# Shaping a nanobody against ribonuclease VapC5

The target is ribonuclease VapC5 from Nocardia.

Target sequence: MTEPDNSFRHQAGLLDTCVCIDLPLIEEAALPIELRISTVTLAELGLGTAMAATAEELAIRTERLLEFEHAFDALPFSSTAARRFTSMSKLVVAAKRNPKPRRMDLMIAAIASANDLPLFTRNPDDFKGLEALLTVVAV

Starting nanobody, numbered sequentially: QVQLVETGGGLVQPGGSLRLSCTASGFIFRSYLFTWYRQAPGKQRELVAVIILNNGNTNYTDSVRGRFTISRDNTKNMVYLQMNSLKPEDTAVYYCNVYGNDSWGQGTQVTVSS

Folding the sequences together gives this model.
Amino acid sequence: MTEPDNSFRHQAGLLDTCVCIDLPLIEEAALPIELRISTVTLAELGLGTAMAATAEELAIRTERLLEFEHAFDALPFSSTAARRFTSMSKLVVAAKRNPKPRRMDLMIAAIASANDLPLFTRNPDDFKGLEALLTVVAV
Amino acid sequence: QVQLVETGGGLVQPGGSLRLSCTASGFIFRSYLFTWYRQAPGKQRELVAVIILNNGNTNYTDSVRGRFTISRDNTKNMVYLQMNSLKPEDTAVYYCNVYGNDSWGQGTQVTVSS
């Protein structure tokens, strides 16, 4: 137990892909007690293996993917997540922003919202304007 | 960085048991993934078992599921691999590591032979 007082930590939370990659750099006290990931994060990690430029990069990225696949029961992009994704996309467009370049990030956010989980991210500005649907925790 | 020391390997007969220990010194965050790997001569290193130190959740590659158990001792910062019902194909050097660390220990040799 690193923290005896639960009032400062979320009981569970969904990690975005950047948090998963940077996990060794993040203090435990900044993370939720129960770590969750999404199948979209597994897809992004898998894309990283396909995009590797060297044998060393491929080995590192493949080990990362396998570790996360084995460690977590990843949350899927469900029908409920698809409806949350639509609502979030409408908010982004209403704010005069284009949701297309950040489709994968919005899908992760939609999964978090569909499961009533806070989203843990290194890039909270990417989710600005979604507060009605999503709790965002910067790490 | 993190220093990893694997112990507990040895020679056993098929069907026997061994318990491997992994000591990680340096920084151990409770959110770290601790993974046991193994490498047989001429083969790539392969994942065997993983534990999330924060909550104790575990998983295994299919070839060891039901025979191997990864566990931790919260009081000693140690991670274990209990290996039961050992088979000749389990023969390998076993390594532990933590996610994000690219420095490997020397490993511990497990040899299963009749």
């Amino acid at each position: 137990m690193t923290e005896p007082d639960n009032s400062f930590r979320h009981q569970a939370g969904l990690l975005d892909t950047c948090v998963c990659i940077d996990l060794p750099l993040i203090e435990e006290a900044a993370l939720p007690i129960e770590l969750r990931i999404s199948t979209v994060t597994l897809a992004e990690l898998g894309l990283g293996t396909a995009m590797a430029a060297t044998a060393e990069e491929l080995a590192i990225r493949t080990e990362r993917l396998l570790e996360f696949e084995h460690a977590f029961d990843a949350l899927p992009f469900s029908s409920t997540a698809a409806r949350r994704f639509t609502s979030m996309s409408k908010l982004v467009v209403a704010a005069k922003r284009n949701p297309k370049p950040r489709r994968m990030d919005l899908m992760i956010a939609a999964i978090a919202s569909a499961n009533d989980l806070p989203l843990f991210t290194r890039n909270p500005d990417d989710f600005k304007g979604l507060e009605a649907l999503l709790t965002v925790v910067a790490v | 960085q993190v220093q990893l020391v694997e112990t507990g390997g040895g020679l056993v007969q098929p069907g026997g048991s061994l318990r491997l220990s992994c000591t990680a010194s340096g920084f151990i965050f409770r959110s770290y993934l601790f993974t046991w790997y193994r490498q047989a001569p001429g083969k790539q290193r392969e994942l065997v078992a993983v534990i999330i130190l924060n909550n104790g959740n575990t998983n295994y590659t299919d070839s060891v599921r039901g025979r191997f158990t990864i566990s931790r001792d919260n009081t000693k910062n140690m991670v274990y691999l209990q290996m039961n019902s050992l088979k000749p194909e389990d023969t390998a050097v076993y390594y532990c590591n933590v996610y994000g660390n690219d420095s490997w220990g020397q490993g511990t040799q497990v040899t299963v032979s009749s």

All structures and binding outcomes here are computed rather than measured.

## The CDR3 and CDR1 loops

Round 1 changes binder Tyr99 to Gln. On the target, the tyrosine hydrogen-bonds to Arg64 and the Cys20 and Ile21 backbones, and lies against Leu23, Pro24, Arg64 and Phe68. What is your call: keep, cut or indifferent?

Prediction: Cut; computed binding worsens. Glutamine retains only the Cys20 bond and contact with Pro24 and Phe68, so it probably fills this site less well.

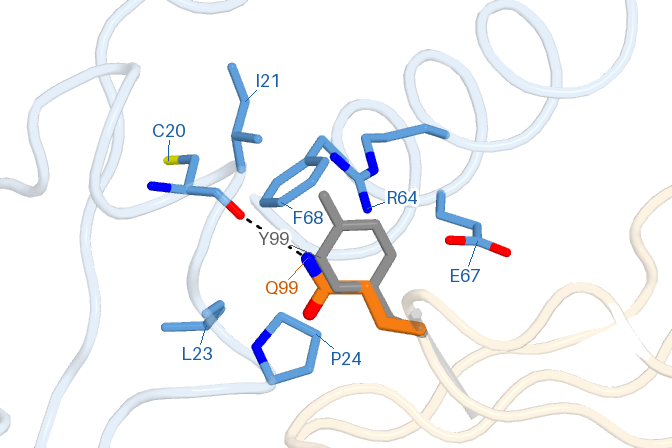
Tyr99 to Gln, with the old side chain gray, the new one orange, and target residues including Cys20, Pro24 and Phe68 blue. Each close-up shows one of several predicted models, with close polar atoms joined by dashes; the text goes by what most predictions agree on, which may be fewer bonds.

Round 2 changes binder Arg30, which has no lasting target contact, to Ser. Would this give you a better binder?

Prediction: No, an equivalent one is expected. Serine touches target Pro24 without evident benefit, and Arg30 stays.

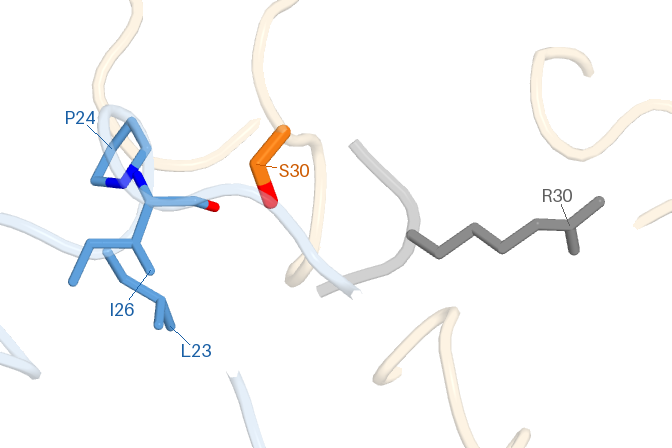
Arg30 to Ser near target Leu23, Pro24 and Ile26, with the old binder overlaid on the new pose.

Round 3 changes binder Tyr99 to Leu, whose side chain cannot hydrogen-bond to target Cys20, Ile21 or Arg64. Does this strengthen or weaken binding?

Prediction: Neither; predicted binding is about the same, and Tyr99 stays. Leucine still meets target Leu23, Pro24, Arg64 and Phe68, suggesting that well-fitted nonpolar packing can offset the missing bonds.

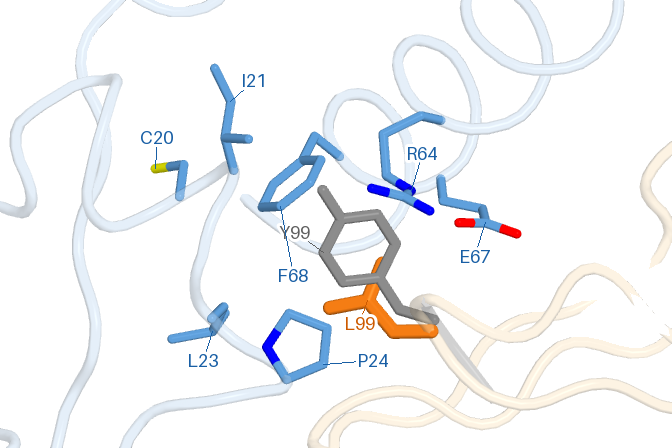
Tyr99 to Leu among target Leu23, Pro24, Arg64 and Phe68.

## Around target Ala71 and Phe72

Round 4 changes binder Ser31 to Asn, Leu33 to Phe and Asn54 to Ser. Ser31 has no regular partner, Leu33 touches target Phe68 and Phe72, and Asn54 bonds to the target's Ile33 backbone. Is this variant worse than the working design?

Prediction: Yes, modelled binding is worse, so it is dropped. Phe33 meets target Glu67, Phe68 and Ala71, Asn31 remains unengaged, and the shorter Ser54 loses the backbone bond. No single replacement can be blamed.

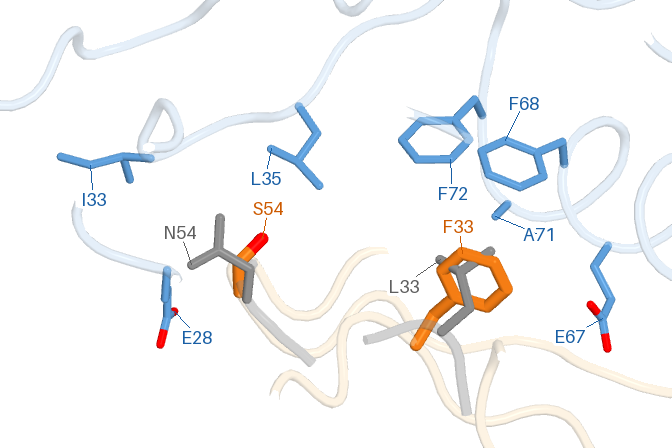
Leu33 to Phe and Asn54 to Ser near target Ile33, Glu67, Phe68 and Ala71.

Round 5 changes binder Ile52, which rests against target Ala71 and Phe72, to Leu. Does this strengthen the binder's hold?

Prediction: Yes, predicted binding strengthens, and Leu52 enters the working design. Leucine itself touches only Phe72, but binder Tyr37 now reaches target Glu63, and binder Asn54 reaches target Leu35. Moving the side chain's branch point may let the surfaces settle together better.

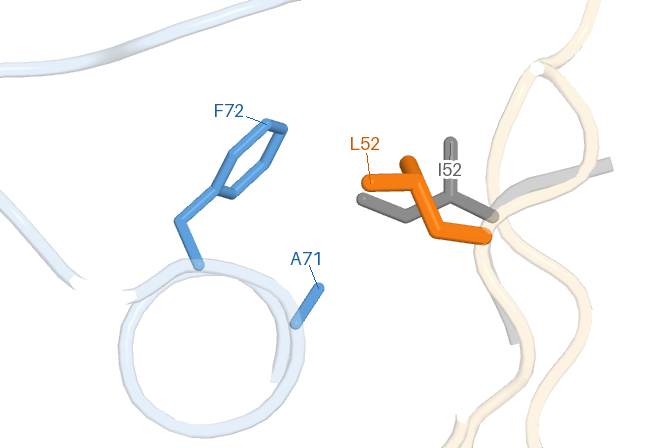
Ile52 to Leu beside target Ala71 and Phe72.

Round 6 changes binder Leu52, now against target Phe72, to Phe. Keep, cut or indifferent?

Prediction: Cut; computed binding worsens greatly. The ring reaches target Leu35, Ala71 and Phe72, but binder Leu33, Tyr37 and Leu47 each lose a packing partner. Its bulk probably shifts the wider interface.

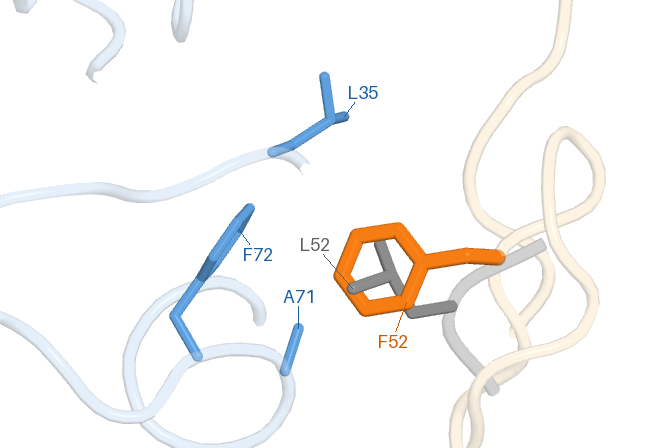
Leu52 to Phe beside target Leu35, Ala71 and Phe72.

Round 7 changes binder Asn57, which has no consistent target partner, to Arg. Would ordering this variant get you a better binder?

Prediction: Yes, a better binder is expected, and Arg57 is carried forward. It hydrogen-bonds to the target's Ala71 backbone, which asparagine is presumably too short to reach.

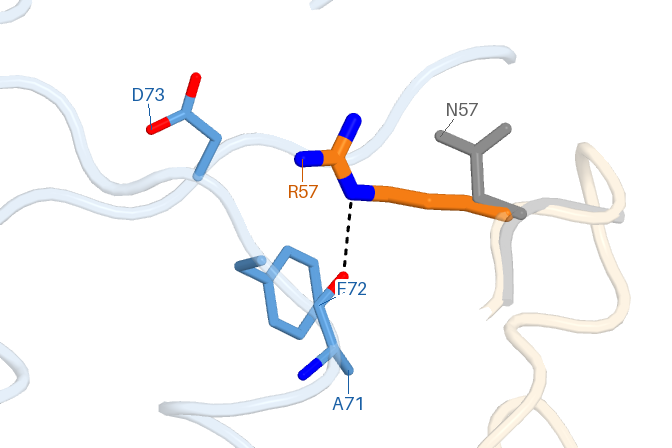
Asn57 to Arg near target Ala71, Phe72 and Asp73.

## Around target Pro24 and Phe68

Round 8 changes binder Tyr99 to Phe, the same ring without the hydroxyl that bonds to target Cys20, Ile21 and Arg64. Is binding strengthened or weakened?

Prediction: It is predicted to weaken, so Tyr99 stays. The packing partners remain, but the hydrogen bonds vanish. Since leucine tolerates that loss, perhaps a rigid ring needs the bonds while a smaller side chain can adjust.

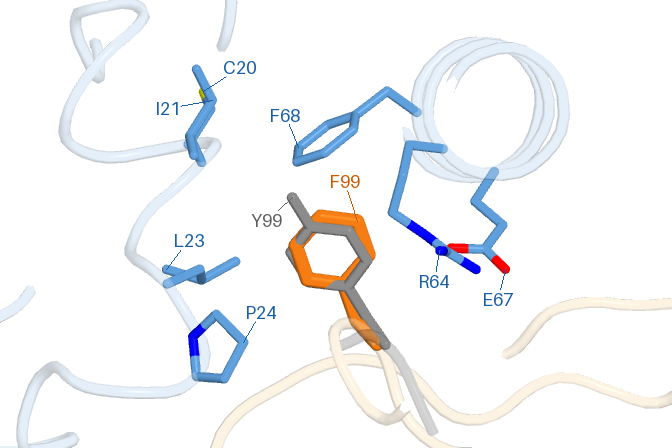
Tyr99 to Phe near target Cys20, Ile21, Arg64 and Phe68.

Round 9 changes binder Leu33, currently touching target Glu67 and Ala71, to Ser. Does this variant bind worse than the working design?

Prediction: Yes, it is predicted to be far worse and is discarded. The binder cannot be placed reliably, so its contacts are unknown. A small polar residue plausibly leaves a gap in the nonpolar packing.

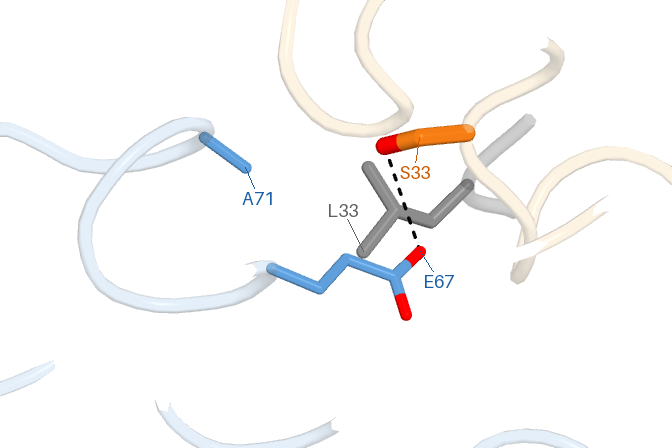
Leu33 to Ser with target Glu67 and Ala71.

Round 10 changes binder Arg30 to Trp, Tyr32 to Lys and Gly100 to Phe. By now Arg30 touches target Pro24 and Leu25 and forms a salt bridge with Glu27. Tyr32 contacts target Leu23, Glu28 and Leu31 and bonds to the Ile26 and Glu28 backbones, while Gly100 grazes Pro24. Does the hold tighten?

Prediction: No, modelled binding is much weaker, and all three are dropped. Trp30 meets target Glu28, Lys32 adds target Leu35, and Phe100 meets target Arg64. Losing the salt bridge and Tyr32's backbone bonds may outweigh this, though the effects cannot be separated.

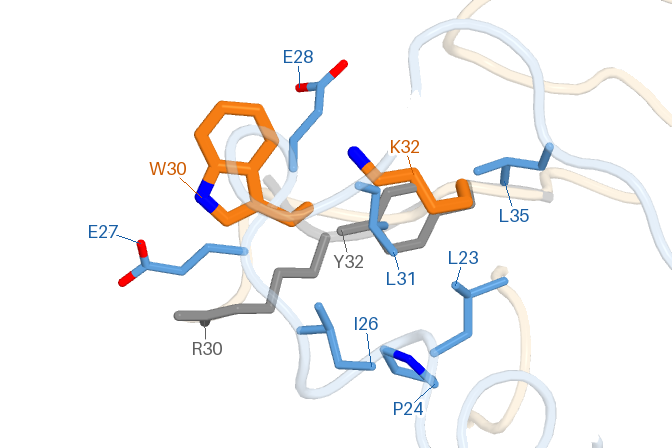
Tyr32 to Lys and Arg30 to Trp near target Ile26, Glu27, Glu28 and Leu31.

Round 11 changes binder Ile28 to Thr, Arg30 to Tyr and Leu33 to Ile. Ile28 has no stable contact, Arg30 meets target Pro24, Leu25 and Glu27, and Leu33 meets target Glu67 and Ala71. Keep, cut or indifferent?

Prediction: Keep all three; computed binding improves. Tyr30 lies along target Pro24 through Glu27, bonding backbone to backbone with Pro24, which binder Phe29 now touches too. Binder Ile33 meets target Phe68, and Thr28 stays unengaged. A closer fit along this stretch may explain the gain, but credit belongs to the set.

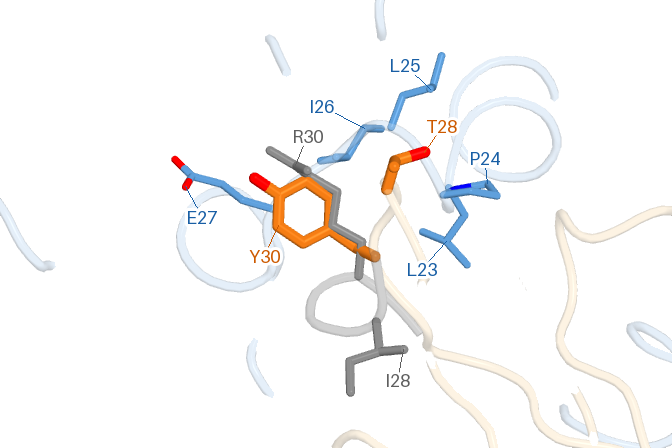
Arg30 to Tyr and Ile28 to Thr beside target Leu23 through Glu27.

Round 12 changes binder Tyr99 to His. The tyrosine still bonds to the target's Cys20 and Ile21 backbones amid Leu23, Pro24, Arg64 and Phe68. Would you get a better binder?

Prediction: No, an equivalent one is expected, so Tyr99 remains. Histidine touches Arg64 and Phe68 and bonds to target Glu67, while binder Asp102 gains a salt bridge to Arg64. These polar contacts may compensate for those lost.

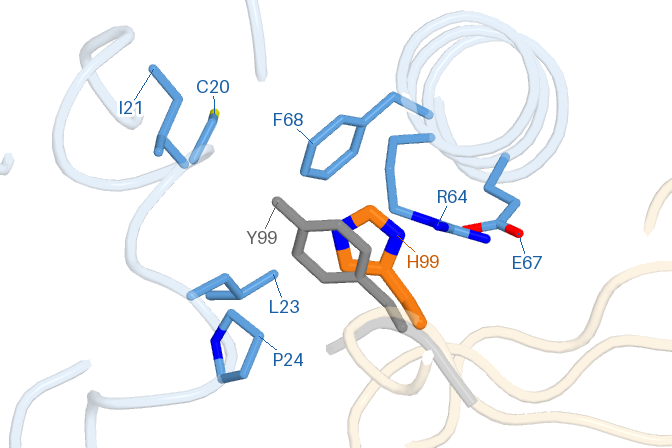
Tyr99 to His near target Arg64, Glu67 and Phe68.

Round 13 changes binder Phe29 to Val, Tyr30 to Gly and Asn59 to Thr. Phe29 touches target Pro24, Tyr30 covers Pro24 through Glu27, and Asn59 touches and bonds to target His70. Is binding stronger or weaker?

Prediction: It is predicted to be weaker, and the set is dropped. Thr59 preserves the His70 contacts and Val29 meets target Ile26 and Glu27, but Gly30 only skims the surface. Lost coverage around Pro24 is a plausible cause, though not an isolated one.

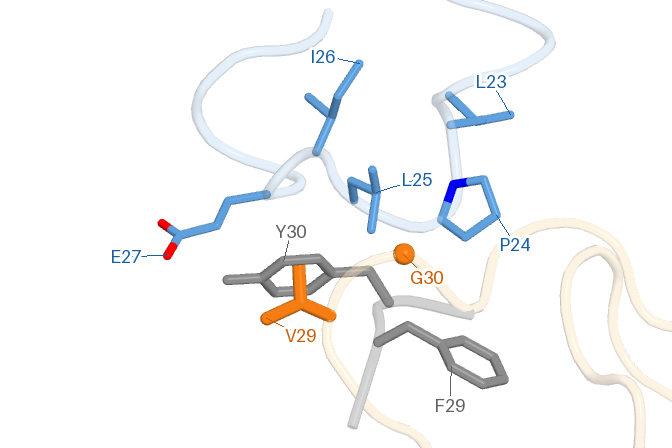
Tyr30 to Gly and Phe29 to Val beside target Leu23 through Glu27.

## Along the target from Arg64 to Asp73

Round 14 changes binder Leu52, presently against target Ala71 and Phe72, to Lys. Is this variant worse than the working design?

Prediction: Yes, computed binding is far worse, so Leu52 stays. Lysine keeps both contacts, adding a salt bridge to target Glu34 and a bond to the target's Leu35 backbone. However, binder Phe29 and Tyr30 lose contacts around target Pro24. As with phenylalanine, a longer reach here seems to disturb the fit elsewhere.

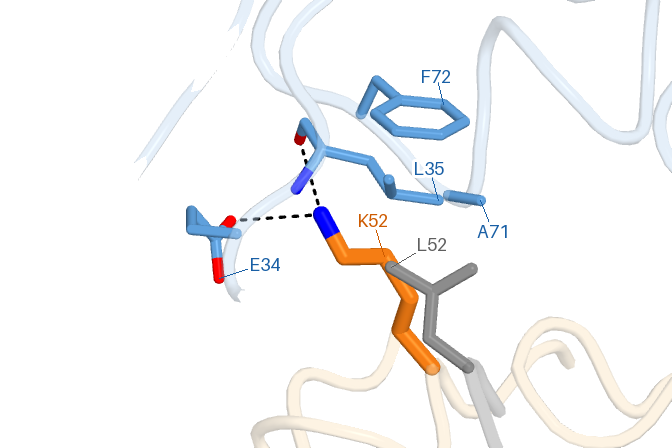
Leu52 to Lys near target Glu34, Leu35, Ala71 and Phe72.

Round 15 changes binder Ile33 to Trp, Arg57 to Val and Tyr99 to His. Ile33 touches target Phe68, Arg57 spans target Ala71 through Asp73, and Tyr99 bonds to target Cys20 and Ile21. Does this strengthen the hold?

Prediction: No, predicted binding drops sharply, and none is kept. Trp33 touches target Leu23, Glu67, Phe68, Ala71 and Phe72, but Val57 disengages and His99 retains only target Pro24. Histidine alone is tolerated, so crowding by tryptophan, loss of arginine or the combination may be responsible.

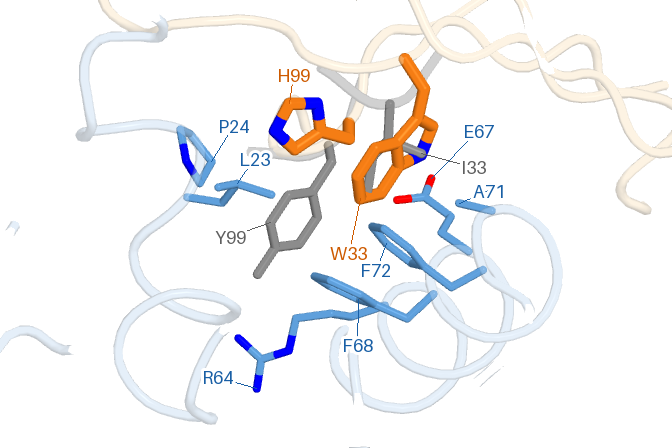
Tyr99 to His and Ile33 to Trp near target Pro24, Glu67, Phe68 and Phe72.

Round 16 changes binder Tyr30 to Val, Val50 to Ile and Tyr99 to Phe. Tyr30 follows target Pro24 through Glu27, Val50 touches target His70 and Ala71, and Tyr99 bonds to target Cys20 and Ile21. Keep, cut or indifferent?

Prediction: Cut; modelled binding worsens greatly. Ile50 and Phe99 both reach target Glu67, but Val30 makes only glancing contact and both tyrosines' hydrogen bonds disappear. Phe99, already unfavorable alone, probably contributes.

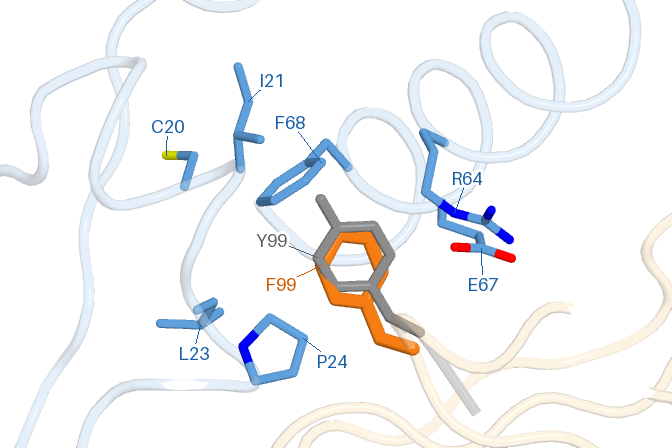
Tyr99 to Phe near target Cys20, Ile21, Glu67 and Phe68.

## What VapC5 wants from a binder

The best design comes from round 11 and is predicted to bind far better than the start, with a confidently modelled interface. It carries Ile28 to Thr, Arg30 to Tyr, Leu33 to Ile, Ile52 to Leu and Asn57 to Arg.

Final sequence: QVQLVETGGGLVQPGGSLRLSCTASGFTFYSYIFTWYRQAPGKQRELVAVILLNNGRTNYTDSVRGRFTISRDNTKNMVYLQMNSLKPEDTAVYYCNVYGNDSWGQGTQVTVSS

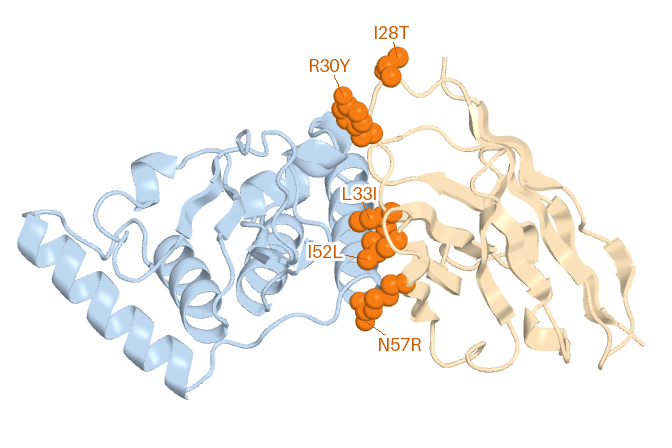
The final complex, with the target pale blue, the binder pale orange and the replaced side chains as orange spheres.

The predictions favor fitted nonpolar packing alongside hydrogen bonds to the target's backbone. Binder Tyr30, Tyr32 and Tyr99 supply both between target Cys20 and Leu31. Position 99 also tolerates leucine or histidine, but fares worse with glutamine or phenylalanine.

Around target Phe68 to Phe72, they favor medium aliphatic side chains at binder positions 33 and 52, specifically leucine at 52, and arginine's long reach at 57. Binder Val50, Asn54 and Asn59 add contacts nearby, while framework Tyr37, Arg45 and Leu47, never varied here, hold the target helix from Glu63 to His70.

The predictions argue against serine at binder position 33, phenylalanine or lysine at 52, and combinations that strip the tyrosines from 30 or 32. Extra contacts at one position tend not to pay when the rest of the interface loosens.